# What a Lachnospiraceae glyoxalase asks of an antibody

The target is a glyoxalase from Lachnospiraceae, and the binder is an antibody Fv made of a VH and a VL chain.

Target sequence: MVYDKKVLQVFLKNQGKLFDESVADSLEEADEFLDDCCAQVCDSKKALVKYMKDNLDCGGMSDSEILDSAEVFDIGDGRYLVVEG

Starting binder: VH: EVQLVESGGALVQPGRSLRLSCAASGFTGRILFMHWVRQAPGKGLEWVSGINWFRGRTGYADSVKGRFTISRDNAKNSLYLQVNSLRAEDTALYYCVKQGGYGRLSGSGLHGGMYWGQGTLVTVSS VL: DIVMTQFPLSLPVTPGEPASISCRSSQSLLDKYGRNKLDWYLQKPGQSPQLLIYLASNRASGVPDRFSGSGSGTDFTLKISRVEAEDVGVYYCMQSLESRTFGQGTRLEIK

Backbone model:
């Protein structure tokens, strides 16, 4: 697997905030989907903000607005997953 | 420019089959969920079928289960609906529809809701 | 199956006046993320449907701000603050919580 189990479980639970219906229904499907769309794991809030500003068109957004984006998944251990929908 | 172009509608006798096609173009992001929605002459809108573009999972309205088959061709960026055992009540304009996602940062430009083609007409008459 | 009921079915309006269309679902459209899975579409004469409002209250890109959506759970409203001639057509609500079902449509006409 490309992504660790904690990342995959958070995505499986919360994917509906980004998509109208489920894109993945198992750990294996989630891993394949996230790998296919090159989803990024950021190791801190600062890394997340830098990644979003460097790679996505989020200029003019506050740090709070970036964190609240549907593309951003809080892993719960200080890491964040970014999925482009 | 995002475009959905349907084709394959025709006048056919009951019990016959048709294959409807939809060519999708102008998308800059991932195409994940597409649907067929139909509208009988002078009537409202009815969802017919949907497909998850990534995994190919499909859904169907009860009125068409077992008779209609949705499919896709990723290389051609195309959606299909095989419509078998056609009945008079299947007479309708058939729309190809793309479901938008809820992301604000992706480059597709399509947010929430459904985006429709122009439709292809299927007339089932004896 | 979630049944969607619209009222009124026919809505004659004088240009420049407000209009209001109601949509009621047979069960709550609120999903586990707190979103109401309810869209509004306009089908102008001879055209395919076009998205006006998604998730009960968000205007789609390019939709004038005279259109607004409100409501939650089972009762939803589309308002047009000042009707223009280009607003003529049939308005549909649609739920996307379980599959997709449409209301029967509201025909808006200039009287």
């Amino acid at each position: 697997m490309v992504y660790d189990k904690k990342v995959l479980q958070v995505f499986l639970k919360n994917q509906g905030k980004l998509f109208d219906e489920s894109v993945a229904d198992s750990l294996e499907e989630a891993d394949e989907f996230l790998d296919d769309c090159c989803a990024q794991v950021c190791d801190s809030k600062k890394a997340l903000v830098k990644y979003m500003k460097d790679n996505l068109d989020c200029g003019g957004m506050s740090d709070s607005e970036i964190l609240d984006s549907a593309e951003v998944f809080d892993i719960g251990d200080g890491r964040y997953l970014v999925v482009e929908g | 420019e995002v475009q959905l172009v349907e084709s394959g509608g025709a006048l056919v006798q009951p019990g016959r089959s048709l294959r409807l096609s939809c060519a999708a173009s102008g998308f800059t992001g991932r195409i994940l969920f597409m649907h067929w929605v139909r509208q009988a002459p002078g009537k409202g809108l009815e969802w017919v079928s949907g497909i998850n573009w990534f995994r190919g999972r499909t859904g169907y309205a009860d009125s068409v289960k077992g008779r209609f088959t949705i499919s896709r061709d990723n290389a051609k960026n195309s959606l299909y609906l095989q419509v078998n055992s056609l009945r008079a009540e299947d007479t309708a304009l058939y729309y190809c529809v793309k479901q938008g996602g809820y992301g604000r940062l992706s480059g597709s430009g399509l947010h929430g809701g459904m985006y429709w083609g122009q439709g292809t007409l299927v007339t089932v008459s004896s | 199956d979630i049944v969607m009921t619209q009222f009124p079915l026919s809505l004659p309006v004088t240009p420049g006046e407000p209009a209001s269309i109601s949509c009621r679902s047979s069960q709550s459209l609120l999903d586990k993320y707190g979103r109401n899975k309810l869209d509004w579409y306009l089908q102008k004469p001879g055209q395919s449907p076009q998205l006006l409002i998604y998730l009960a209250s968000n205007r789609a890109s390019g939709v004038p701000d005279r259109f607004s959506g409100s409501g939650s759970g089972t009762d939803f409203t589309l308002k047009i603050s000042r009707v223009e001639a280009e607003d003529v057509g049939v308005y549909y609500c649609m739920q996307s919580l379980e599959s997709r079902t449409f209301g029967q449509g509201t025909r808006l006409e200039i009287k």

Every structure and binding effect described here is computed; none has been measured. Residues are numbered sequentially along each chain.

## 1. VH L105I

VH Leu105, in CDR-H3, packs on the target's Met52, Cys58, Met61 and Glu71, and its backbone hydrogen-bonds to Glu71. Does L105I make this antibody a weaker binder of the target?

No, predicted binding is about the same, and the starting design remains the best design so far. Ile105 keeps the backbone bond and most of the packing, giving up Met52 and reaching Leu56 and Asp57. The likely reason is that the two side chains are equally greasy and equal in size.

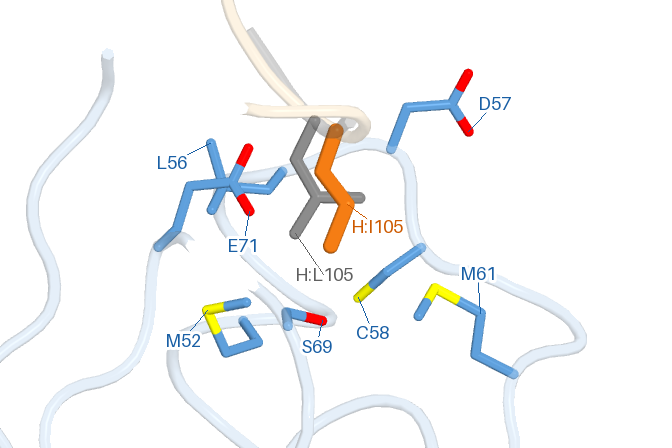
VH L105I, with the old side chain in gray, the new one in orange and target residues, including Met52, Leu56, Met61 and Glu71, in blue. Each close-up shows one of several predicted models, with close polar atoms joined by dashes; the text counts only contacts that most of the models share.

## 2. VH Y102V

VH Tyr102, also in CDR-H3, pairs backbone to backbone with the target's Leu18, packs on Leu18, Phe19 and Asp20, and hydrogen-bonds to Asp20. Could you say whether Y102V is a favourable change for binding the target?

It is predicted to be unfavourable, so Tyr102 stays. Val102 keeps the backbone pairing and the Leu18 packing but loses Phe19 and Asp20. VH Gln99 gains a hydrogen bond to Asp20, while VH Leu105 loses Met52 and VL Lys32 loses its bond to the backbone of Lys13. Valine is smaller and has no hydroxyl, which probably explains the lost contacts.

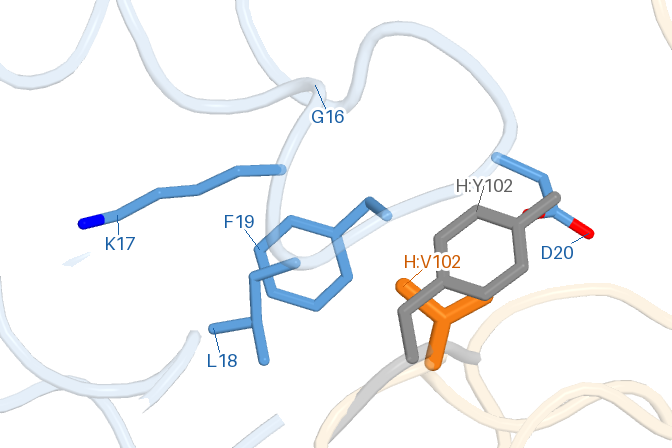
VH Y102V beside the target's Leu18, Phe19 and Asp20.

## 3. VH F33K + R55N + Q99R + S106H

VH Phe33 (CDR-H1) packs on the target's Phe19, Glu21 and Val23. VH Arg55 (CDR-H2) forms salt bridges with Glu29 and Glu32, VH Gln99 (CDR-H3) packs on Asp20, and VH Ser106 (CDR-H3) only brushes Glu71 and Gly85. Does this set of replacements disrupt the binder's association with the target?

Yes, association is predicted to be weaker, and none of the four is kept. Lys33 gains a salt bridge with Glu21 and Arg99 one with Asp20, and His106 packs on Asp57. Asn55, however, is left with only glancing contacts. Losing Arg55's charge opposite two glutamates may outweigh the new bridges, though the variant cannot separate the four effects.

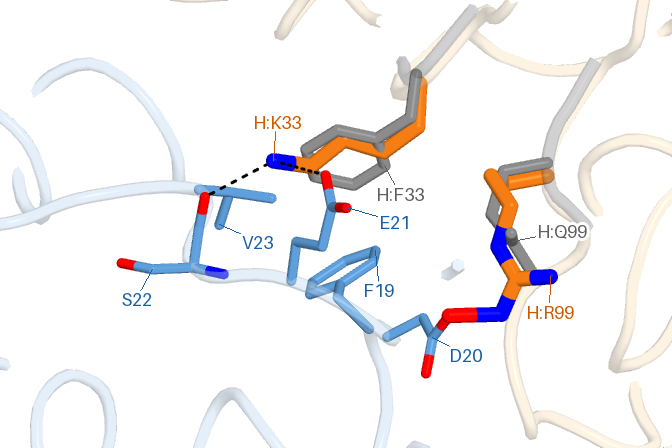
VH F33K and Q99R near the target's Phe19, Asp20, Glu21 and Val23.

## 4. VH L105V

VH Leu105 comes up again, with the same contacts as in the first variant. After L105V, is binding to the target going down?

No, it is predicted to stay level, and Leu105 remains in place. Val105 packs on Leu56, Cys58, Met61 and Glu71 and keeps the backbone bond to Glu71. Nearby, VH Ser106 pairs with the backbone of Asp57 and VH Ser108 hydrogen-bonds to Glu71. Valine is a little smaller but still hydrophobic, which seems to be enough here.

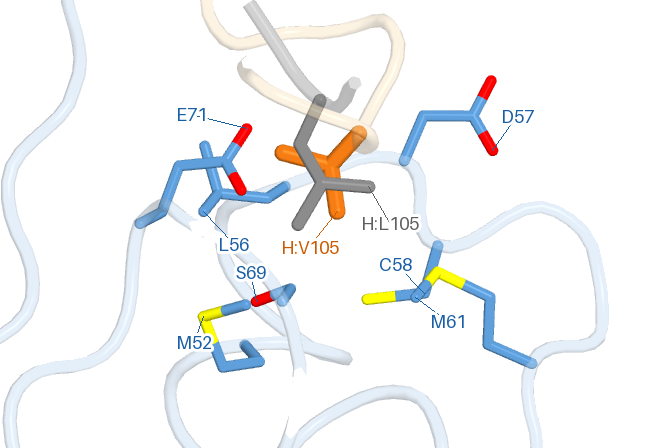
VH L105V among target residues including Leu56, Cys58, Met61 and Glu71.

## 5. VH Q99R + VL Y33L + VL R35D + VL K37N

VH Gln99 packs on the target's Asp20. The other three residues sit in CDR-L1: VL Tyr33 packs on Asn14, Gly16 and Lys17 and hydrogen-bonds to the backbone of Lys13 and Gly16; VL Arg35 bonds to the backbone of Gly16 and Lys17; VL Lys37 bonds to the backbone of Asp20 and forms a salt bridge with it. With respect to the target, does this variant bind more tightly than the best design so far?

No, binding is predicted to be far weaker, and the whole set is dropped. The model finds no reliable placement for the variant, so no new contacts can be read. One plausible factor is charge: R35D reverses it and K37N removes it, the latter opposite acidic Asp20.

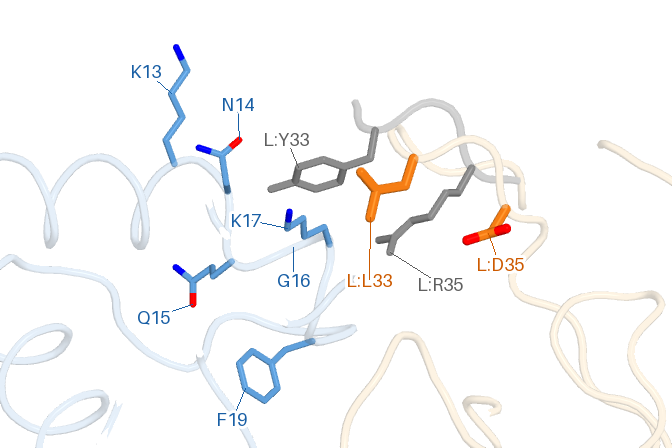
VL Y33L and R35D near the target's Lys13, Asn14, Gly16 and Lys17.

## 6. VH F54H + Q99L + G103S + L105Y

VH Phe54 (CDR-H2) packs on the target's Glu32 and Phe33, and VH Gln99 packs on Asp20. VH Gly103 only grazes Leu18, Ala70 and Glu71, while VH Leu105 keeps its hydrophobic site and its backbone bond to Glu71. Any binding benefit from these replacements together?

None; the set is a predicted liability and goes no further. Ser103 gains a hydrogen bond to Glu71, and Tyr105 gains one to Ser69 while still packing on Met52, Cys58 and Met61. VH His111 also reaches Glu84 and Gly85. Against that, His54 makes only slight contact, Leu99 makes none that lasts, and the backbone bonds from VH 104 and 105 to Glu71 disappear, as does Arg55's bridge to Glu32. These losses probably outweigh the gains, but no single replacement can be blamed.

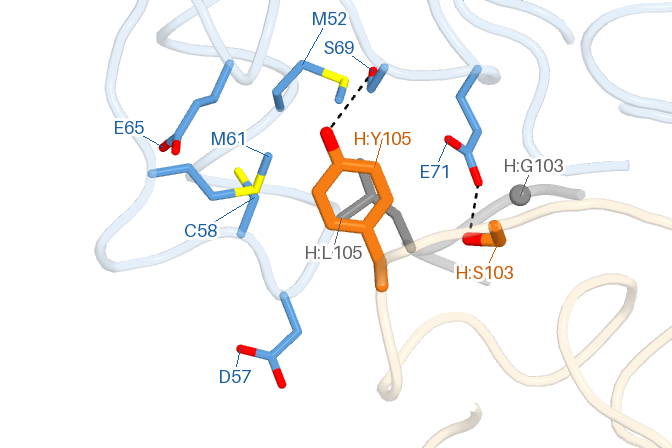
VH L105Y and G103S near the target's Met52, Met61, Ser69 and Glu71.

## 7. VH N52F + Q99E + Y102A + VL K37L

VH Asn52 (CDR-H2) hydrogen-bonds to the backbone of the target's Ser22. VH Gln99, VH Tyr102 and VL Lys37 all meet Asp20, and Tyr102 also holds Leu18 and Phe19. Does this combination make the antibody a weaker binder of the target?

Yes, far weaker by prediction, and all four are set aside. Again no dependable pose emerges, so the new contacts are unknown. Around Asp20 the variant adds a negative charge and removes a positive one, a likely source of trouble, although the individual shares are unresolved.

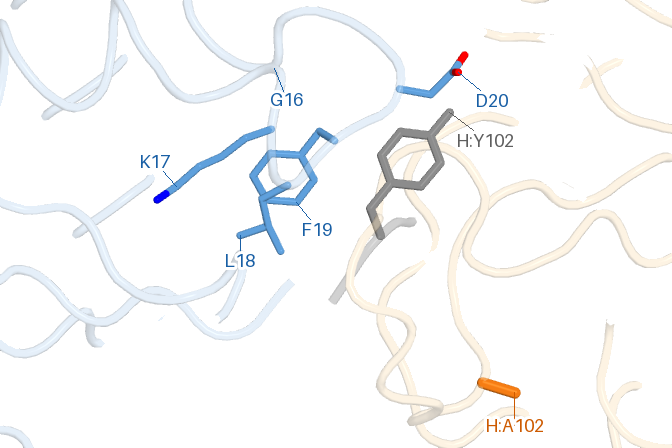
VH Y102A, laid onto the earlier design's pose, near the target's Leu18, Phe19 and Asp20.

## 8. VH R30S

VH Arg30, in CDR-H1, forms a salt bridge with the target's Asp36 and packs on Cys37. Is R30S a favourable change for binding the target?

It is predicted to be neutral, neither favourable nor harmful, and Arg30 stays. Ser30 is short and uncharged and merely skims Asp36. The salt bridge therefore appears to contribute little to predicted binding.

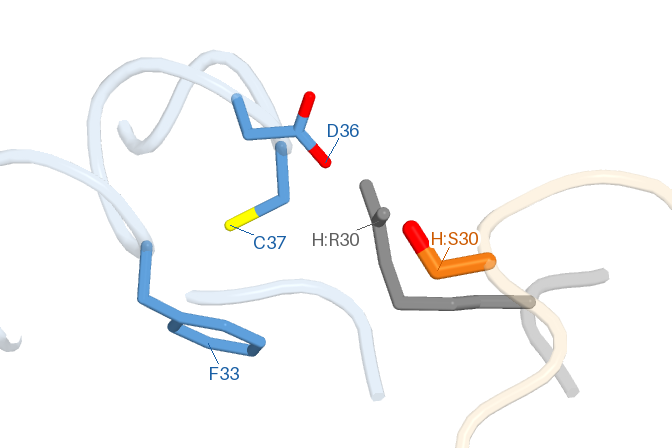
VH R30S near the target's Phe33, Asp36 and Cys37.

## 9. VH N52F

VH Asn52 returns, this time alone, with its hydrogen bond to the backbone of the target's Ser22. Does N52F disrupt the binder's association with the target?

No, association is predicted to be stronger, and N52F is carried forward. Phe52 gives up the hydrogen bond and packs on Val23. VH Arg55 now bonds to the backbone of Val23, VH Ser106 bonds to Glu71, and VH Arg57 swaps its bridges to Asp25 and Glu29 for one to Glu21. VH Phe33 loses Phe19. An aromatic ring against a hydrophobic valine is a reasonable explanation for the gain.

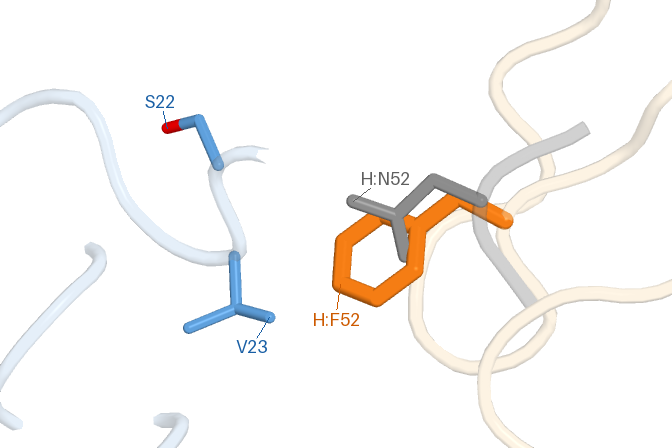
VH N52F near the target's Ser22 and Val23.

## 10. VL K37R

VL Lys37, in CDR-L1, bonds to the backbone of the target's Asp20 and forms a salt bridge with it. After K37R, is binding to the target going down?

Yes, it is predicted to go down, and Lys37 is retained. Yet Arg37 keeps both interactions and also packs on Asp20. The contacts do not explain the loss.

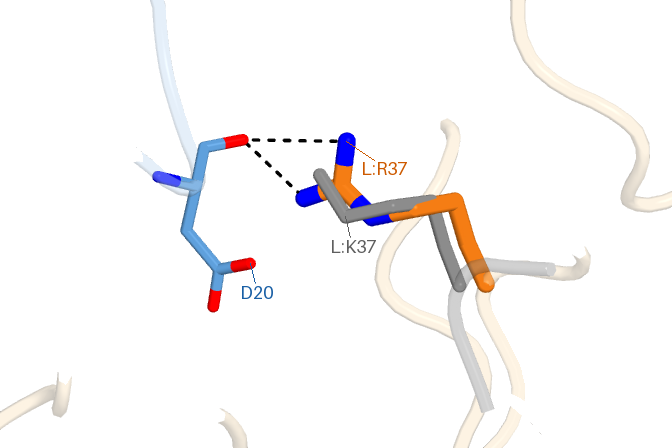
VL K37R beside the target's Asp20.

## 11. VL E98S

VL Glu98, in CDR-L3, has no lasting contact with the target. Does the E98S variant bind more tightly than the best design so far?

No, predicted binding is essentially unchanged, and Glu98 stays. Ser98 makes no lasting contact either, which fits the flat result.

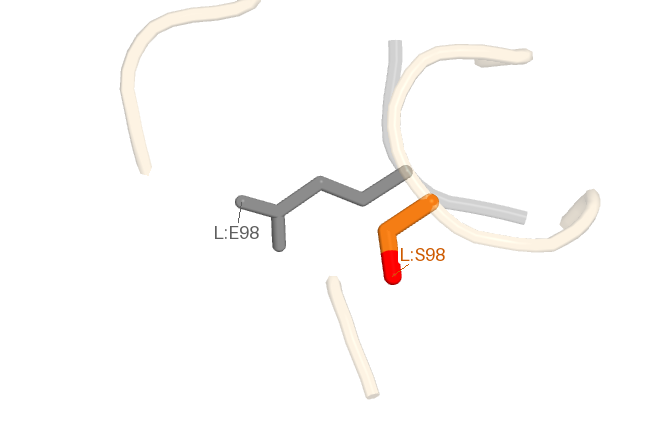
VL E98S, with no target residue close enough to be drawn.

## 12. VH G101N + L105I + VL K32Q + Y33F

In CDR-H3, VH Gly101 just touches the target's Leu18, and VH Leu105 packs on Cys58, Met61 and Glu71. In CDR-L1, VL Lys32 has no steady contact, and VL Tyr33 packs on Asn14 and Gly16 and bonds to the backbone of Gly16. Any binding benefit from this set?

Yes, a predicted benefit, and all four are carried forward. Asn101 packs on Leu18 and Gly85, Ile105 reaches Met52, Leu56 and Asp57, Gln32 bonds to the backbone of Lys13, and VL Phe33 adds Lys17. VH Phe52 also gains the target's Phe33, while VH Arg57 loses Glu21. Swapping a lysine for neutral glutamine beside the target's Lys13 may help by removing like charges, but the credit cannot be divided.

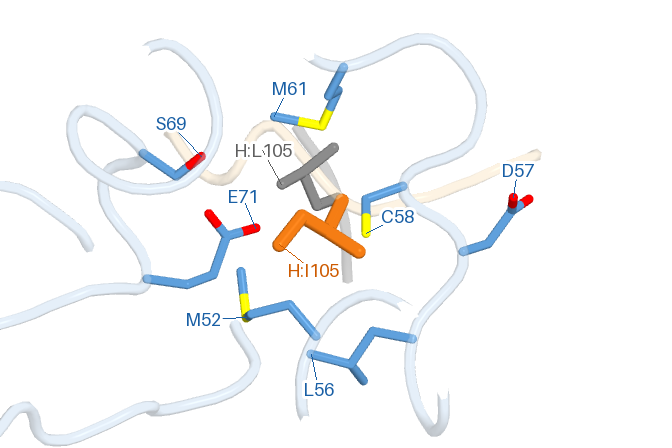
VH L105I among target residues including Met52, Leu56, Asp57 and Glu71.

## 13. VH L32Q + F52Y + Y102L + G103V

VH Leu32 (CDR-H1) packs on the target's Phe19 and Phe33, and VH Phe52 packs on Val23 and Phe33. VH Tyr102 pairs with Leu18 and hydrogen-bonds to Asp20, and VH Gly103 lightly meets Leu18, Ala70 and Glu71. Does this variant bind the target more weakly?

Yes, far more weakly by prediction, and none of the set is adopted. No trustworthy pose results, so contacts cannot be compared. Putting polar glutamine where leucine met two phenylalanines is one likely cost among several possible ones.

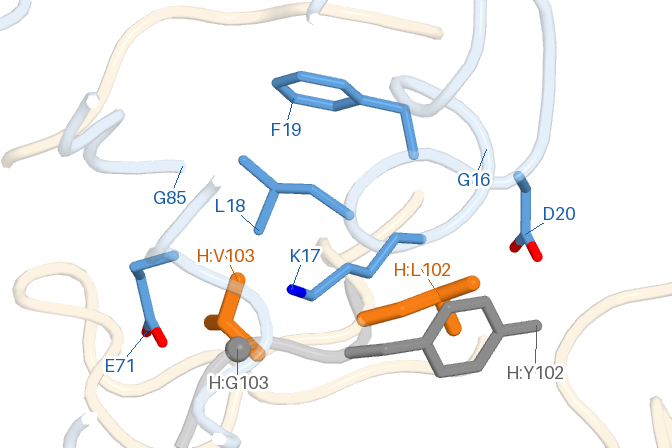
VH Y102L and G103V near the target's Leu18, Phe19, Asp20 and Glu71.

## 14. VL S99P

VL Ser99, in CDR-L3, has no steady contact with the target. Would S99P be a favourable change for binding?

It is predicted to be neutral, and Ser99 stays for now. Pro99 makes no steady contact either, consistent with a position that the target does not sense directly.

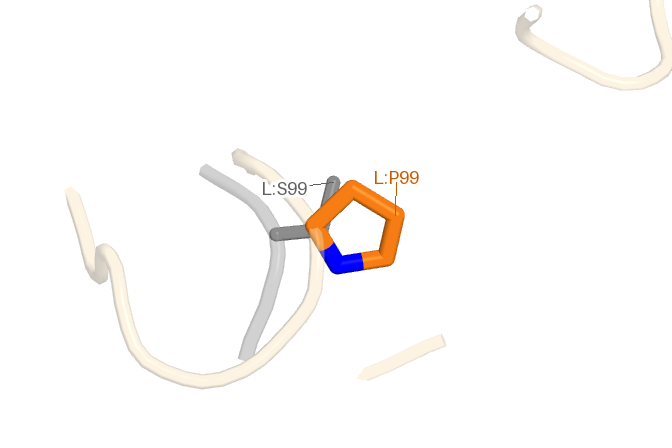
VL S99P, with no target residue close enough to be drawn.

## 15. VH F52M + R55H + VL Q32Y + R35I

VH Phe52 packs on the target's Val23 and Phe33. VH Arg55 bridges Glu29 and Glu32 and bonds to the backbone of Val23 and Glu29. VL Gln32 bonds to the backbone of Lys13, and VL Arg35 to that of Gly16 and Lys17. Do these replacements disrupt association with the target?

Yes, severely by prediction, and the set is rejected. Met52 keeps its packing, but His55 loses both salt bridges, Tyr32 only brushes Lys13, and Ile35 has no steady contact. VH Arg57 gains bridges to Asp25 and Glu29, and VH Asn101 loses Leu18. The lost polar and charged contacts are the likeliest cause, with no way to rank them.

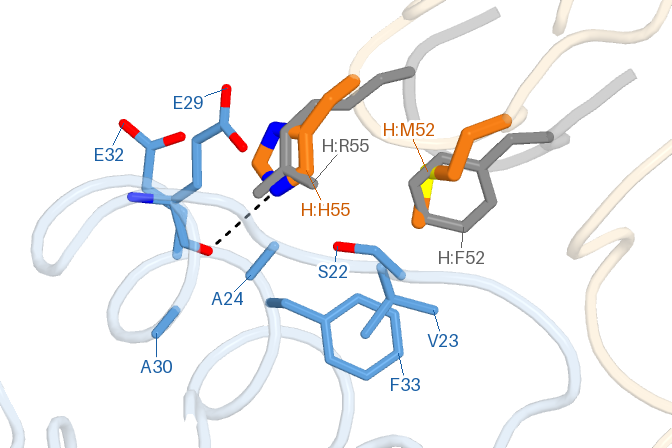
VH R55H and F52M near the target's Val23, Glu29, Glu32 and Phe33.

## 16. VH W53F + L110Q + VL S99P + R100Y

VH Trp53, VH Leu110 and VL Ser99 have no steady target contact. VL Arg100, in CDR-L3, forms salt bridges with the target's Asp20 and Glu21. After these replacements, is binding to the target going down?

No, it is predicted to go up instead, and all four are carried forward. Tyr100 hydrogen-bonds to Glu21, and the other three new residues still make no steady contact. VH Arg57 regains a bridge to Glu21, and VH Gln99 gains a hydrogen bond to Asp20. Removing Arg100 may free the two acids for these VH partners, though its effect was never isolated.

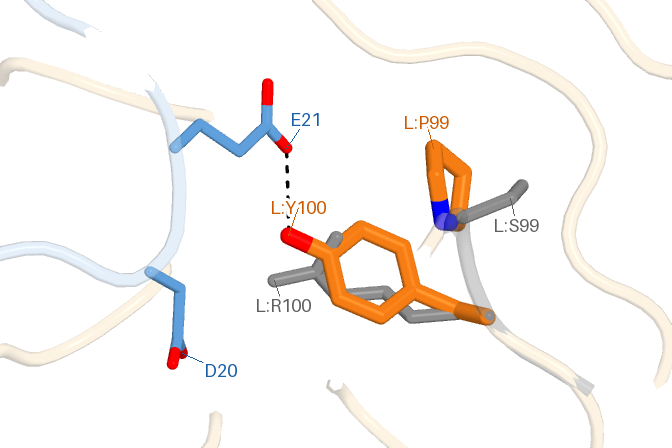
VL R100Y and S99P near the target's Asp20 and Glu21.

## The overall best design

This last variant is the best overall, with predicted binding far stronger than the start. It carries VH N52F, W53F, G101N, L105I and L110Q, and VL K32Q, Y33F, S99P and R100Y.

Final binder: VH: EVQLVESGGALVQPGRSLRLSCAASGFTGRILFMHWVRQAPGKGLEWVSGIFFFRGRTGYADSVKGRFTISRDNAKNSLYLQVNSLRAEDTALYYCVKQGNYGRISGSGQHGGMYWGQGTLVTVSS VL: DIVMTQFPLSLPVTPGEPASISCRSSQSLLDQFGRNKLDWYLQKPGQSPQLLIYLASNRASGVPDRFSGSGSGTDFTLKISRVEAEDVGVYYCMQSLEPYTFGQGTRLEIK

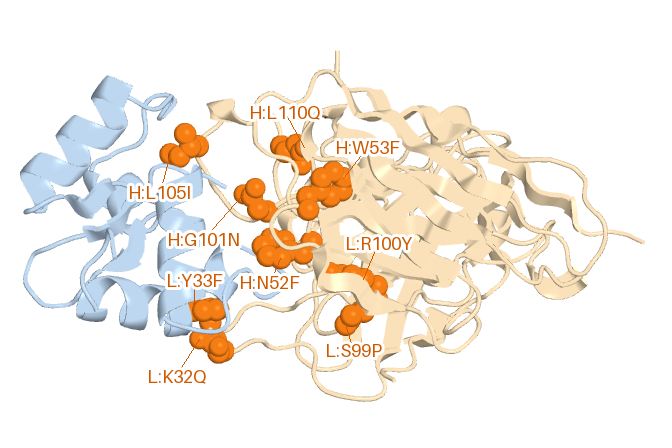
The whole final complex, with the target in pale blue, the binder in pale orange and the side chains that differ from the start as orange spheres.

## What does this target want from a binder?

The predictions favor a tyrosine at VH 102, facing the target's Leu18 and Asp20: valine alone weakens binding, and alanine and leucine appear only in failed sets. They favor phenylalanine over asparagine at VH 52, beside Val23; tyrosine and methionine there remain unsettled. VH 105 wants a hydrophobic side chain over Met61 and its neighbours, with leucine, isoleucine and valine nearly interchangeable.

Lysine suits VL 37 opposite Asp20, and even arginine costs binding. Arginines at VH 55, facing Glu29 and Glu32, and at VL 35, along Gly16 and Lys17, look important, since every set replacing them fails, but neither was tested alone. The same doubt covers the hydrophobic residues at VH 32, 33 and 54. Glutamine at VL 32, phenylalanine at VL 33 and tyrosine at VL 100 belong to sets that gain.

What to avoid, with that caution, is losing positive charge opposite the target's acids, adding negative charge near Asp20, or placing polar groups against Phe19 and Phe33. Not every contact matters equally: the VH Arg30 salt bridge looks dispensable, and VL 98 and 99 tolerate change.